# Mutating a minibinder against an excinuclease ABC C subunit domain-containing protein

The target is an excinuclease ABC C subunit domain-containing protein from Cyanophyceae.

Target sequence: MWSIYMIRCGDNSLYTGISNNVAKRFEVHQLAGAKASKYTKTRHPLQLVFTAEIGDRSAALSAEYRLKKISKSNKELLIIGKKSLARLGII

Starting binder: SEAEKRRAQQAVSLMVNRATIRLLRIKAERGLKSFIKNAALRRLNEARNSITRLIAAGRPRAVERGIRELRVLIADLRRELREAPQ

In silico complex, binder last:
């Protein structure tokens, strides 16, 4: 089971990614070691603001691609629960 | 001071992030639907944001109350996720 997730960074930007274990992946981001994203390493504090189970890795990659293309304003609506992944055409 | 405000914000962020990891693990163990998990994340993130505003305003007693309320919220969310229907 692969999920998409979004992290709000200290500069208020949003980072998106996929993982088959979001808890472990978020912990990696928090530790800011070699396995963490270059983007999030320098933008602490981090806050997990969204996650959704998608399916296999191929489906999660497709959903991630679509999520990265939507506006920040629409990502914010997704985070506060006013829009859904389906409504935004991500799944 | 600004240094004290930064330290307080870092402590609150750490507290919330540890709780987030624990809640994600409960969800994974129970196979809960994503909307249940995202509702819990929203509640944690709103509490963090509220405390962040109190820190910025230099209101230490209100920050202390907010942190106590955050601990209660974390306990409530853990219980809710353990008891939620699959």
């Amino acid at each position: 089971m692969w999920s998409i997730y979004m992290i709000r960074c200290g500069d208020n930007s949003l980072y998106t990614g996929i993982s088959n274990n979001v808890a472990k992946r978020f912990e990696v981001h928090q530790l800011a070691g070699a396995k963490a994203s270059k983007y999030t390493k320098t933008r602490h504090p981090l806050q997990l603001v969204f996650t959704a189970e998608i399916g296999d890795r191929s489906a999660a990659l497709s959903a991630e691609y679509r999520l990265k293309k939507i506006s920040k304003s629409n990502k914010e609506l997704l985070i506060i629960g006013k829009k859904s992944l389906a409504r935004l055409g991500i799944i | 001071s600004e240094a004290e405000k930064r330290r307080a914000q870092q402590a609150v962020s750490l507290m919330v992030n540890r709780a987030t990891i624990r809640l994600l693990r409960i969800k994974a163990e129970r196979g809960l639907k994503s909307f249940i998990k995202n509702a819990a994340l929203r509640r944690l993130n709103e509490a963090r944001n509220s405390i962040t505003r109190l820190i910025a305003a230099g209101r230490p007693r209100a920050v202390e109350r907010g942190i106590r309320e955050l601990r209660v919220l974390i306990a409530d969310l853990r219980r809710e996720l353990r008891e939620a229907p699959q």

All structures and binding effects described here are computed predictions, not measurements.

## The target's helix and strand edge

Round 1 tries L24I/K27L/S34E/N45F. Binder L24 rests against target V22, A23 and L48, while K27 has no steady partner. Binder S34 and N45 hydrogen-bond to the target backbone at E53 and L48, respectively. With these mutations, the complex is predicted to form far less readily, so the starting binder remains the current lead. I24 loses target V22, and F45 lies against target R8, Q47 and V49 without the backbone bond. Either loss could matter.

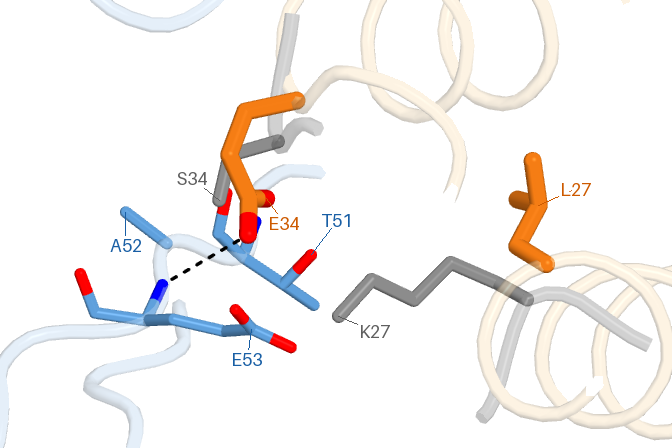
S34E and K27L with target T51, A52 and E53; old side chains are gray, new ones orange and target residues blue. Throughout, dashed lines are the polar contacts of just the one model drawn; only those that persist from model to model count as bonds in the text.

Round 2 makes R25E, at a helix 1 arginine that forms a salt bridge with target E27. Here, predicted binding gets worse. E25 finds no lasting contact, suggesting that the target's acid prefers a positive partner.

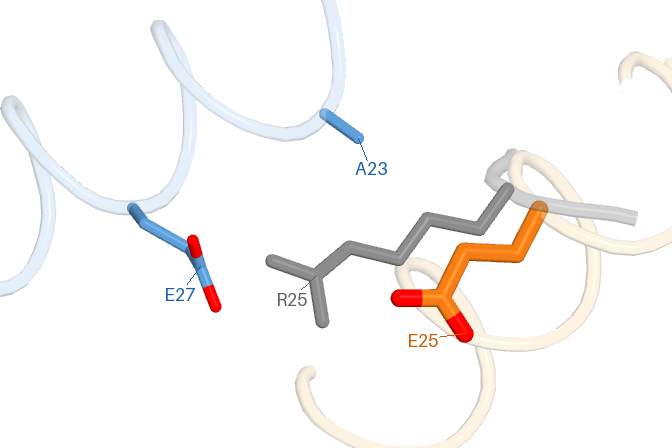
R25E with target A23 and E27.

Round 3 tries N17Y/L24V. Binder N17 touches target F26 and hydrogen-bonds to target Q30 and the L46 backbone; L24 covers the patch around target V22. This variant is modelled to bind far more loosely. No reliable pose emerges, but tyrosine probably cannot reproduce the amide's bonds, and valine has less reach than leucine.

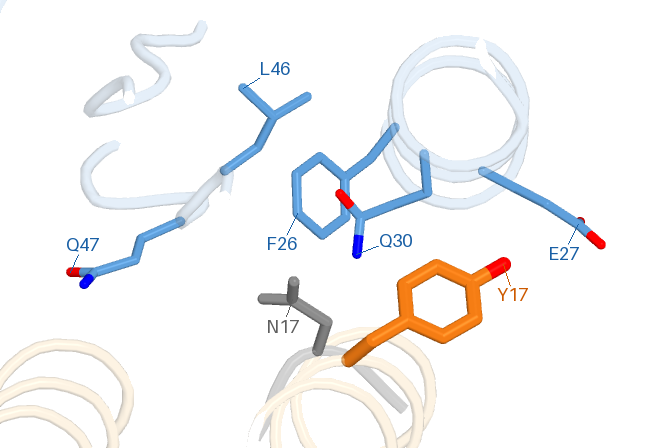
N17Y with target F26, E27, Q30, L46 and Q47.

Round 4 puts R42M/R48H into helix 2, where R42 leans on target I80 and R48 hydrogen-bonds to target Q47. Computed binding comes out weaker than for the current lead. Both replacements keep those contacts, so the cause is unclear, though binder L41 slipping off target F50 may contribute.

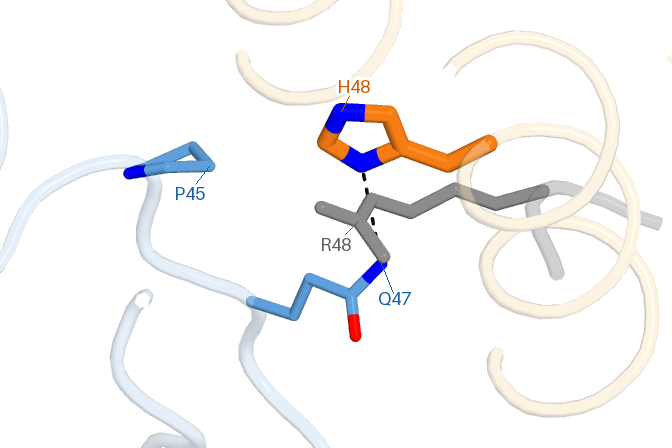
R48H with target P45 and Q47.

Round 5 makes N49Y, at an asparagine that only grazes target Q47. The binder is expected to bind less avidly. Y49 settles on nothing, and binder S34 loses its bond to the target backbone. The ring may disturb the seating of helix 2 without adding any packing of its own.

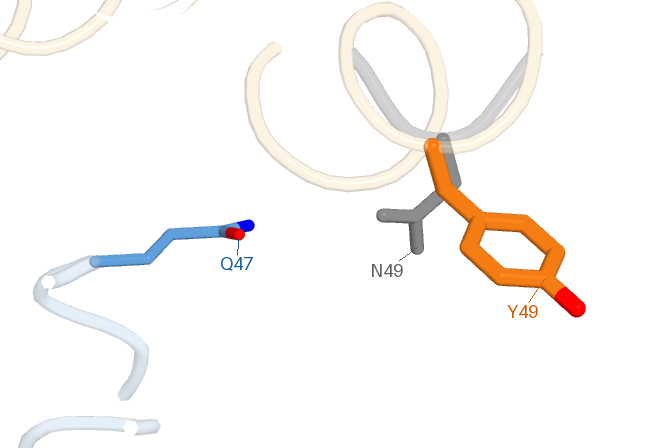
N49Y with target Q47.

Round 6 tries I21K, where the isoleucine lies against target F26 and E27. For this variant, predicted binding strength shrinks sharply. It has no dependable pose; the likely trouble is burying a charge where a hydrophobic side chain covered an aromatic ring.

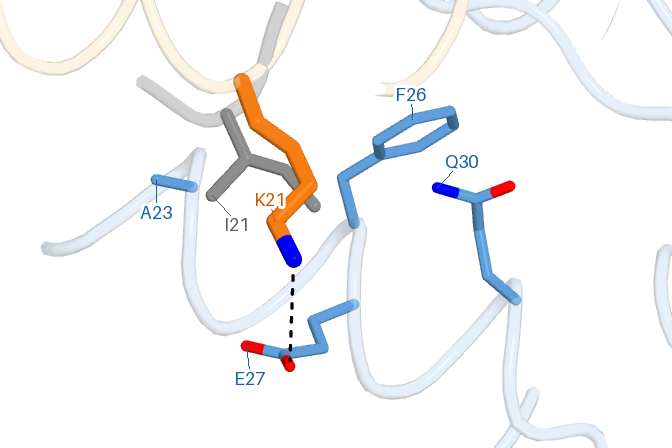
I21K with target A23, F26, E27 and Q30.

## In and around binder helix 2

Round 7 makes A47S, at an alanine with no steady target contact. With this mutation, the complex is predicted to form more readily, and the variant becomes the current lead. S47 does not engage the target either. Binder K37 gains a hydrogen bond to target T51, but the contacts offer no direct explanation.

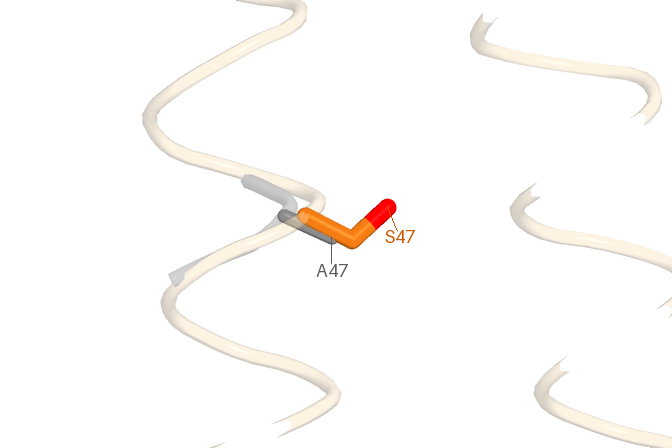
A47S, with no target residue near enough to draw.

Round 8 tries L14P/R42A. Binder L14 has no regular partner, while R42 touches target I80. When it comes to this pair, modelled binding gets much worse. Neither new residue holds the target, the pose shifts, binder N17 loses its bond to target Q30, and binder N38 and L41 leave target F50. Proline plausibly distorts helix 1, although the lost I80 contact may share the blame.

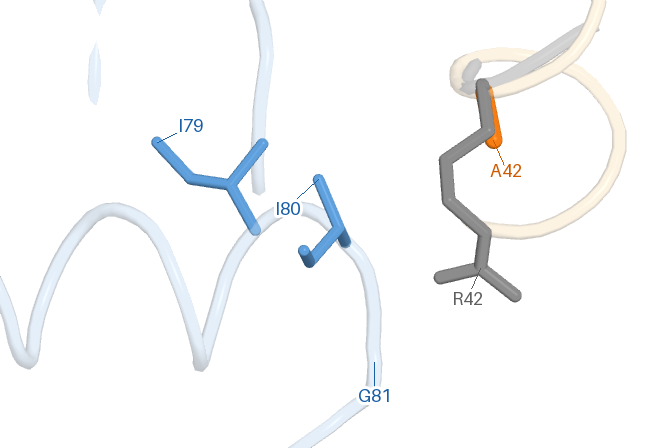
R42A with target I79, I80 and G81.

Round 9 makes L41V, at a leucine nestled against target L48 and F50. The variant is predicted to bind more loosely. V41 touches only target V49, so valine seems too short to span that hydrophobic surface.

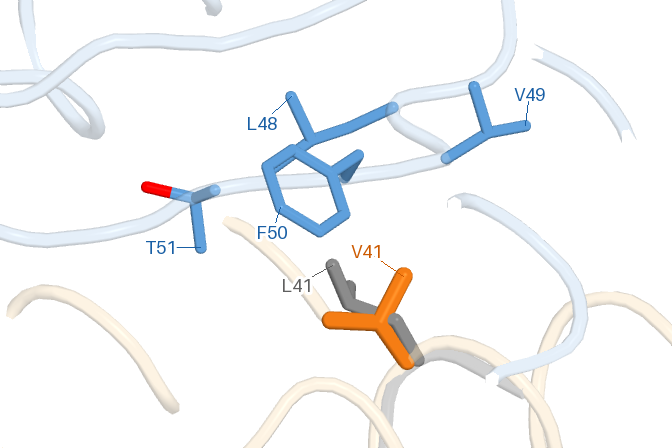
L41V with target L48, V49, F50 and T51.

## Along binder helix 1

Round 10 tries L14R/N17H/K27R/N49S. In the current lead, L14 is unengaged, N17 bridges target Q30 and the L46 backbone, K27 now pairs with target E53, and N49 brushes target Q47. Predicted binding comes out far weaker. H17 keeps target Q30 but loses F26 and the backbone bond, R27 switches to target T51, and R14 and S49 lack steady partners. I suspect histidine fits the asparagine's site poorly, though its effect is not isolated.

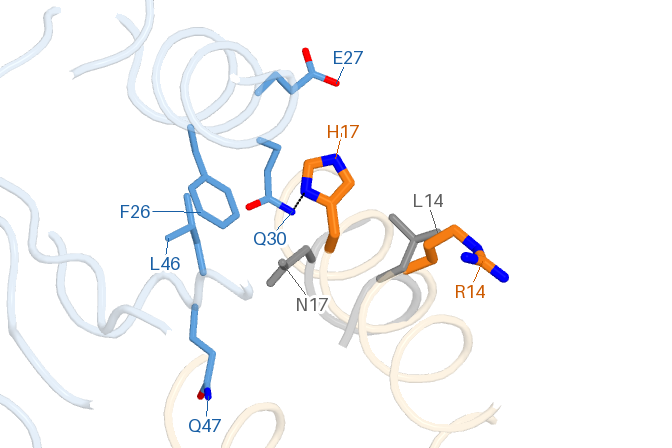
N17H and L14R with target F26, E27, Q30, L46 and Q47.

Round 11 makes Q10L/M15E, where neither original residue steadily contacts the target. The binder is expected to bind more avidly, and both mutations join the current lead. L10 now rests on target P45, while E15 remains unengaged. Extending the hydrophobic contact onto that proline ring is a plausible reason, but E15 could also contribute.

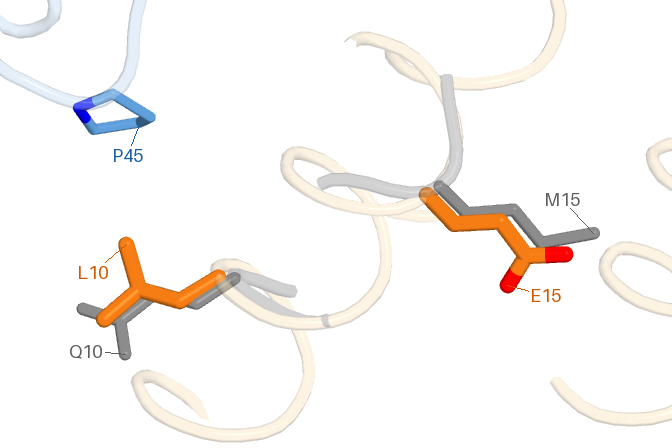
Q10L and M15E with target P45.

## The target strand from Q47 to E53

Round 12 tries S34Y/N38F. Binder S34 currently has no stable contact; N38 touches target F50 and hydrogen-bonds to the T51 backbone. For this variant, computed binding strength falls. Y34 finds no partner, and F38 retains target F50 without the bond. The strand edge probably needs a polar partner, which a phenyl ring cannot be.

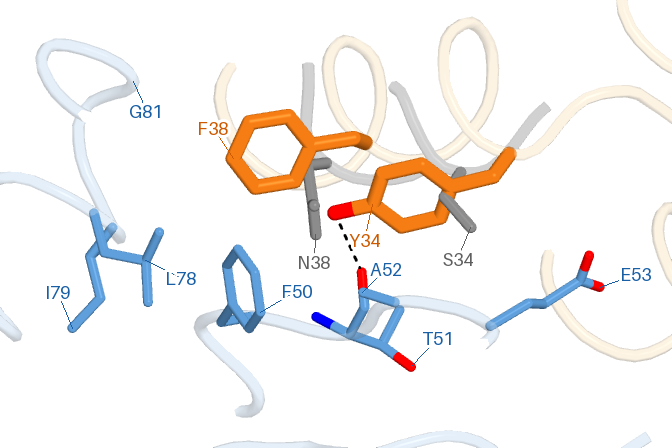
N38F and S34Y with target F50, T51, A52, E53, L78, I79 and G81.

Round 13 makes R25D/N45L, at the binder residues holding target E27 and the L48 backbone, respectively. If the binder takes both, the complex is predicted to form far less readily. D25 merely skims target A23, L45 leans on target Q47, and binder R48 loses contacts too. Giving up the salt bridge and backbone bond together likely explains the drop.

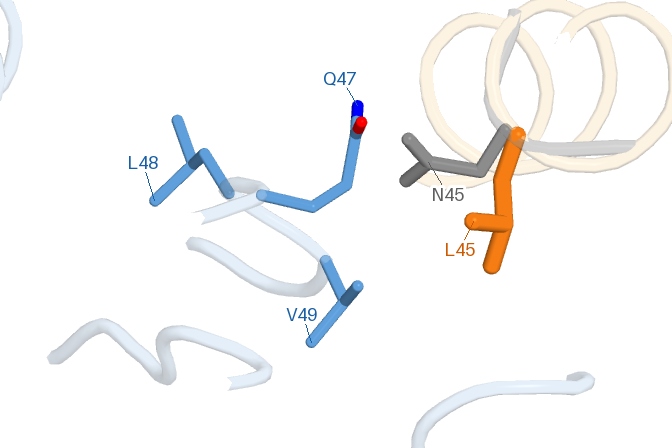
N45L with target Q47, L48 and V49.

Round 14 tries E29A/S34D, at positions without steady contacts in the current lead. This time, predicted binding gets better, and both are carried forward. A29 stays unengaged, while D34 touches target A52 and bonds to the E53 backbone despite the nearby like charge. Binder K37 takes over from K27 in the salt bridge to target E53, perhaps easing that repulsion. The backbone bond may help, though neither mutation is tested alone.

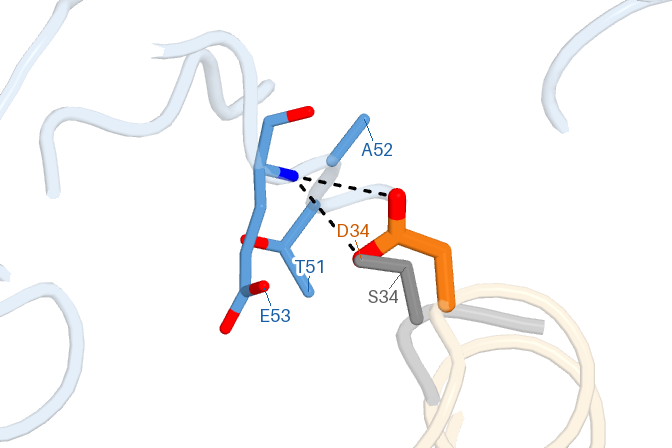
S34D with target T51, A52 and E53.

## The centre and the rim near target P45

Round 15 makes R6V/N17S/D34Q/R48K. Binder R6 grazes target H44 and P45, N17 and D34 hold the target backbone, and R48 touches target Q47. The variant is modelled to bind much more loosely. S17 keeps only target Q30, Q34 only target A52, and K48 stays on target Q47. V6 has no lasting contact, and binder L10 leaves target P45. The missing backbone bonds are the likeliest cause.

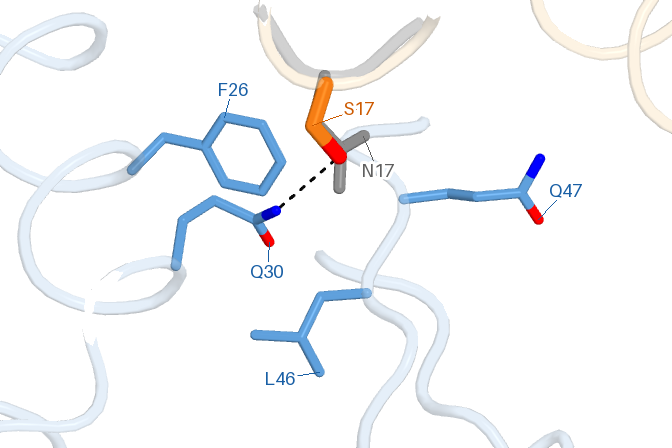
N17S with target F26, Q30, L46 and Q47.

Round 16 tries L14M/T20S/L24N/N45D. Binder L14 brushes target Q30, T20 and L24 together cover target V22, A23, F26 and L48, and N45 bonds to the target L48 backbone. Computed binding comes out far weaker than for the current lead. Without a trustworthy pose, I can only infer that the hydrophobic centre loses cover and that aspartate, unable to donate a hydrogen bond, replaces this asparagine poorly.

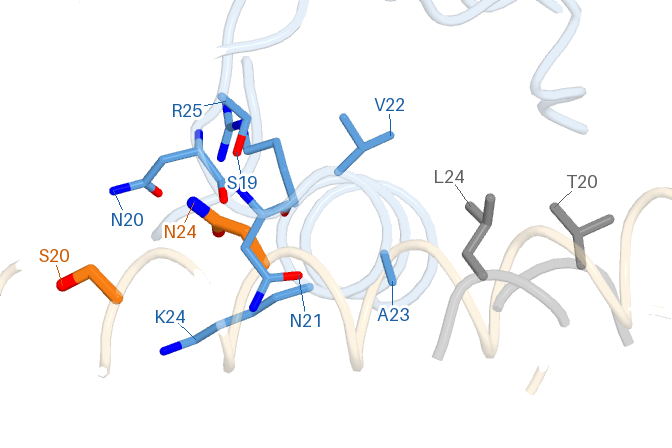
L24N and T20S laid onto the earlier design's pose, with target S19 through R25.

Round 17 makes S13A/K37M/R48Q/L81F. Binder S13 skims target P45 and L46, K37 pairs with target E53, R48 touches target Q47, and L81 in helix 3 is unengaged. The binder is expected to bind more avidly, so this set enters the current lead. A13 rests on target P45, M37 on target T51, and Q48 hydrogen-bonds to target Q47; F81 has no steady partner. Binder K27 also regains target E53, binder R6 bonds to the target H44 backbone, and binder L41 adds target V49. Several small gains in fit may be adding up.

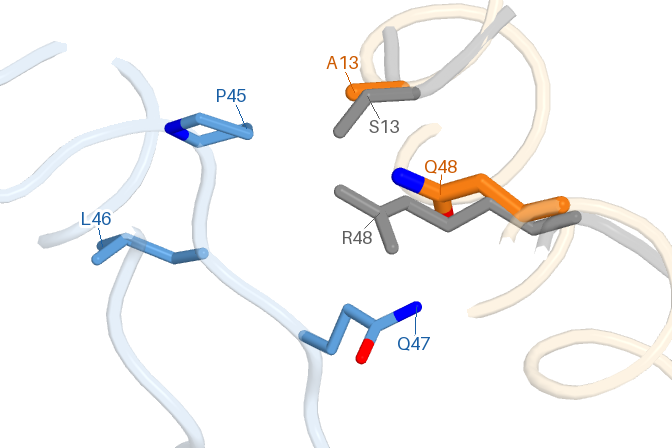
R48Q and S13A with target P45, L46 and Q47.

Round 18 tries Q9K/I36M/S47A/N49D. Of these binder residues, only N49 steadily engages the target, now hydrogen-bonding to its Q47. For this variant, predicted binding strength holds about level, and the current lead stays. D49 keeps the bond, the others remain unengaged, and binder R6 loses its bond to target H44. Undoing A47S has no evident cost in this combination, so the serine seems dispensable here.

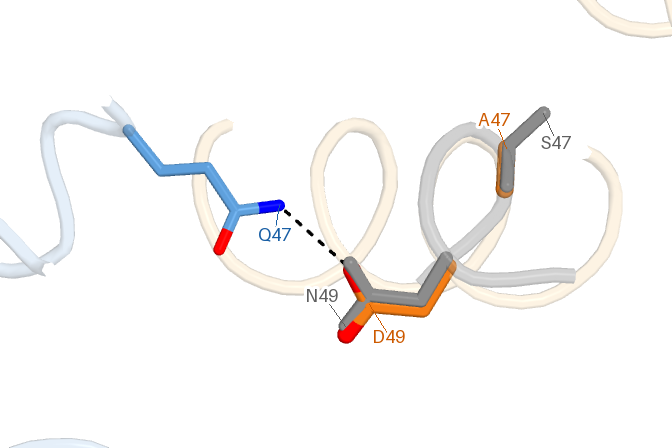
N49D and S47A with target Q47.

## The whole interface

The best design is that of round 17, carrying Q10L/S13A/M15E/E29A/S34D/K37M/A47S/R48Q/L81F. It is predicted to bind far better than the starting binder, with a confidently modelled interface.

Final sequence: SEAEKRRAQLAVALEVNRATIRLLRIKAARGLKDFIMNAALRRLNESQNSITRLIAAGRPRAVERGIRELRVLIADLRREFREAPQ

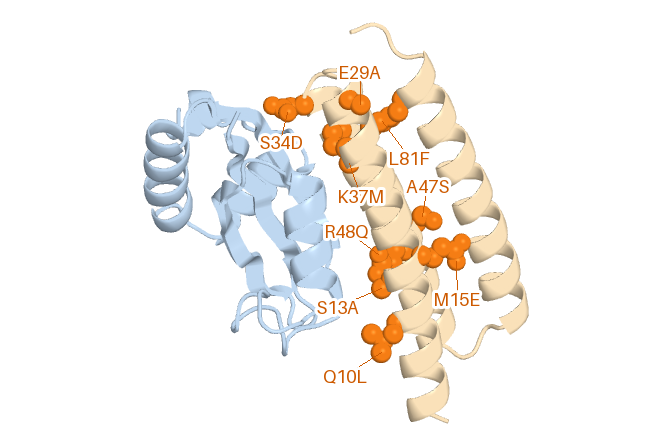
The final complex, with the target pale blue, the binder pale orange and side chains that differ from the start as orange spheres.

The predictions favor a hydrophobic centre, with binder T20, I21, L24 and L41 covering target V22, A23, F26, L48 and F50. Around it, they favor short polar side chains that reach the target backbone: asparagine at binder positions 17, 38 and 45, and aspartate at 34. Positive residues at binder 25 and 27 complement target E27 and E53. At the rim, the favored combinations place nonpolar L10 and A13 on target P45, M37 on target T51, and hydrogen-bonding Q48 and N49 beside target Q47.

Single mutations argue against lysine at binder position 21, glutamate at 25, valine at 41 and tyrosine at 49. Combined mutations, whose effects are harder to assign, also discourage replacing binder N17, L24, N38, R42 or N45, or putting proline into helix 1.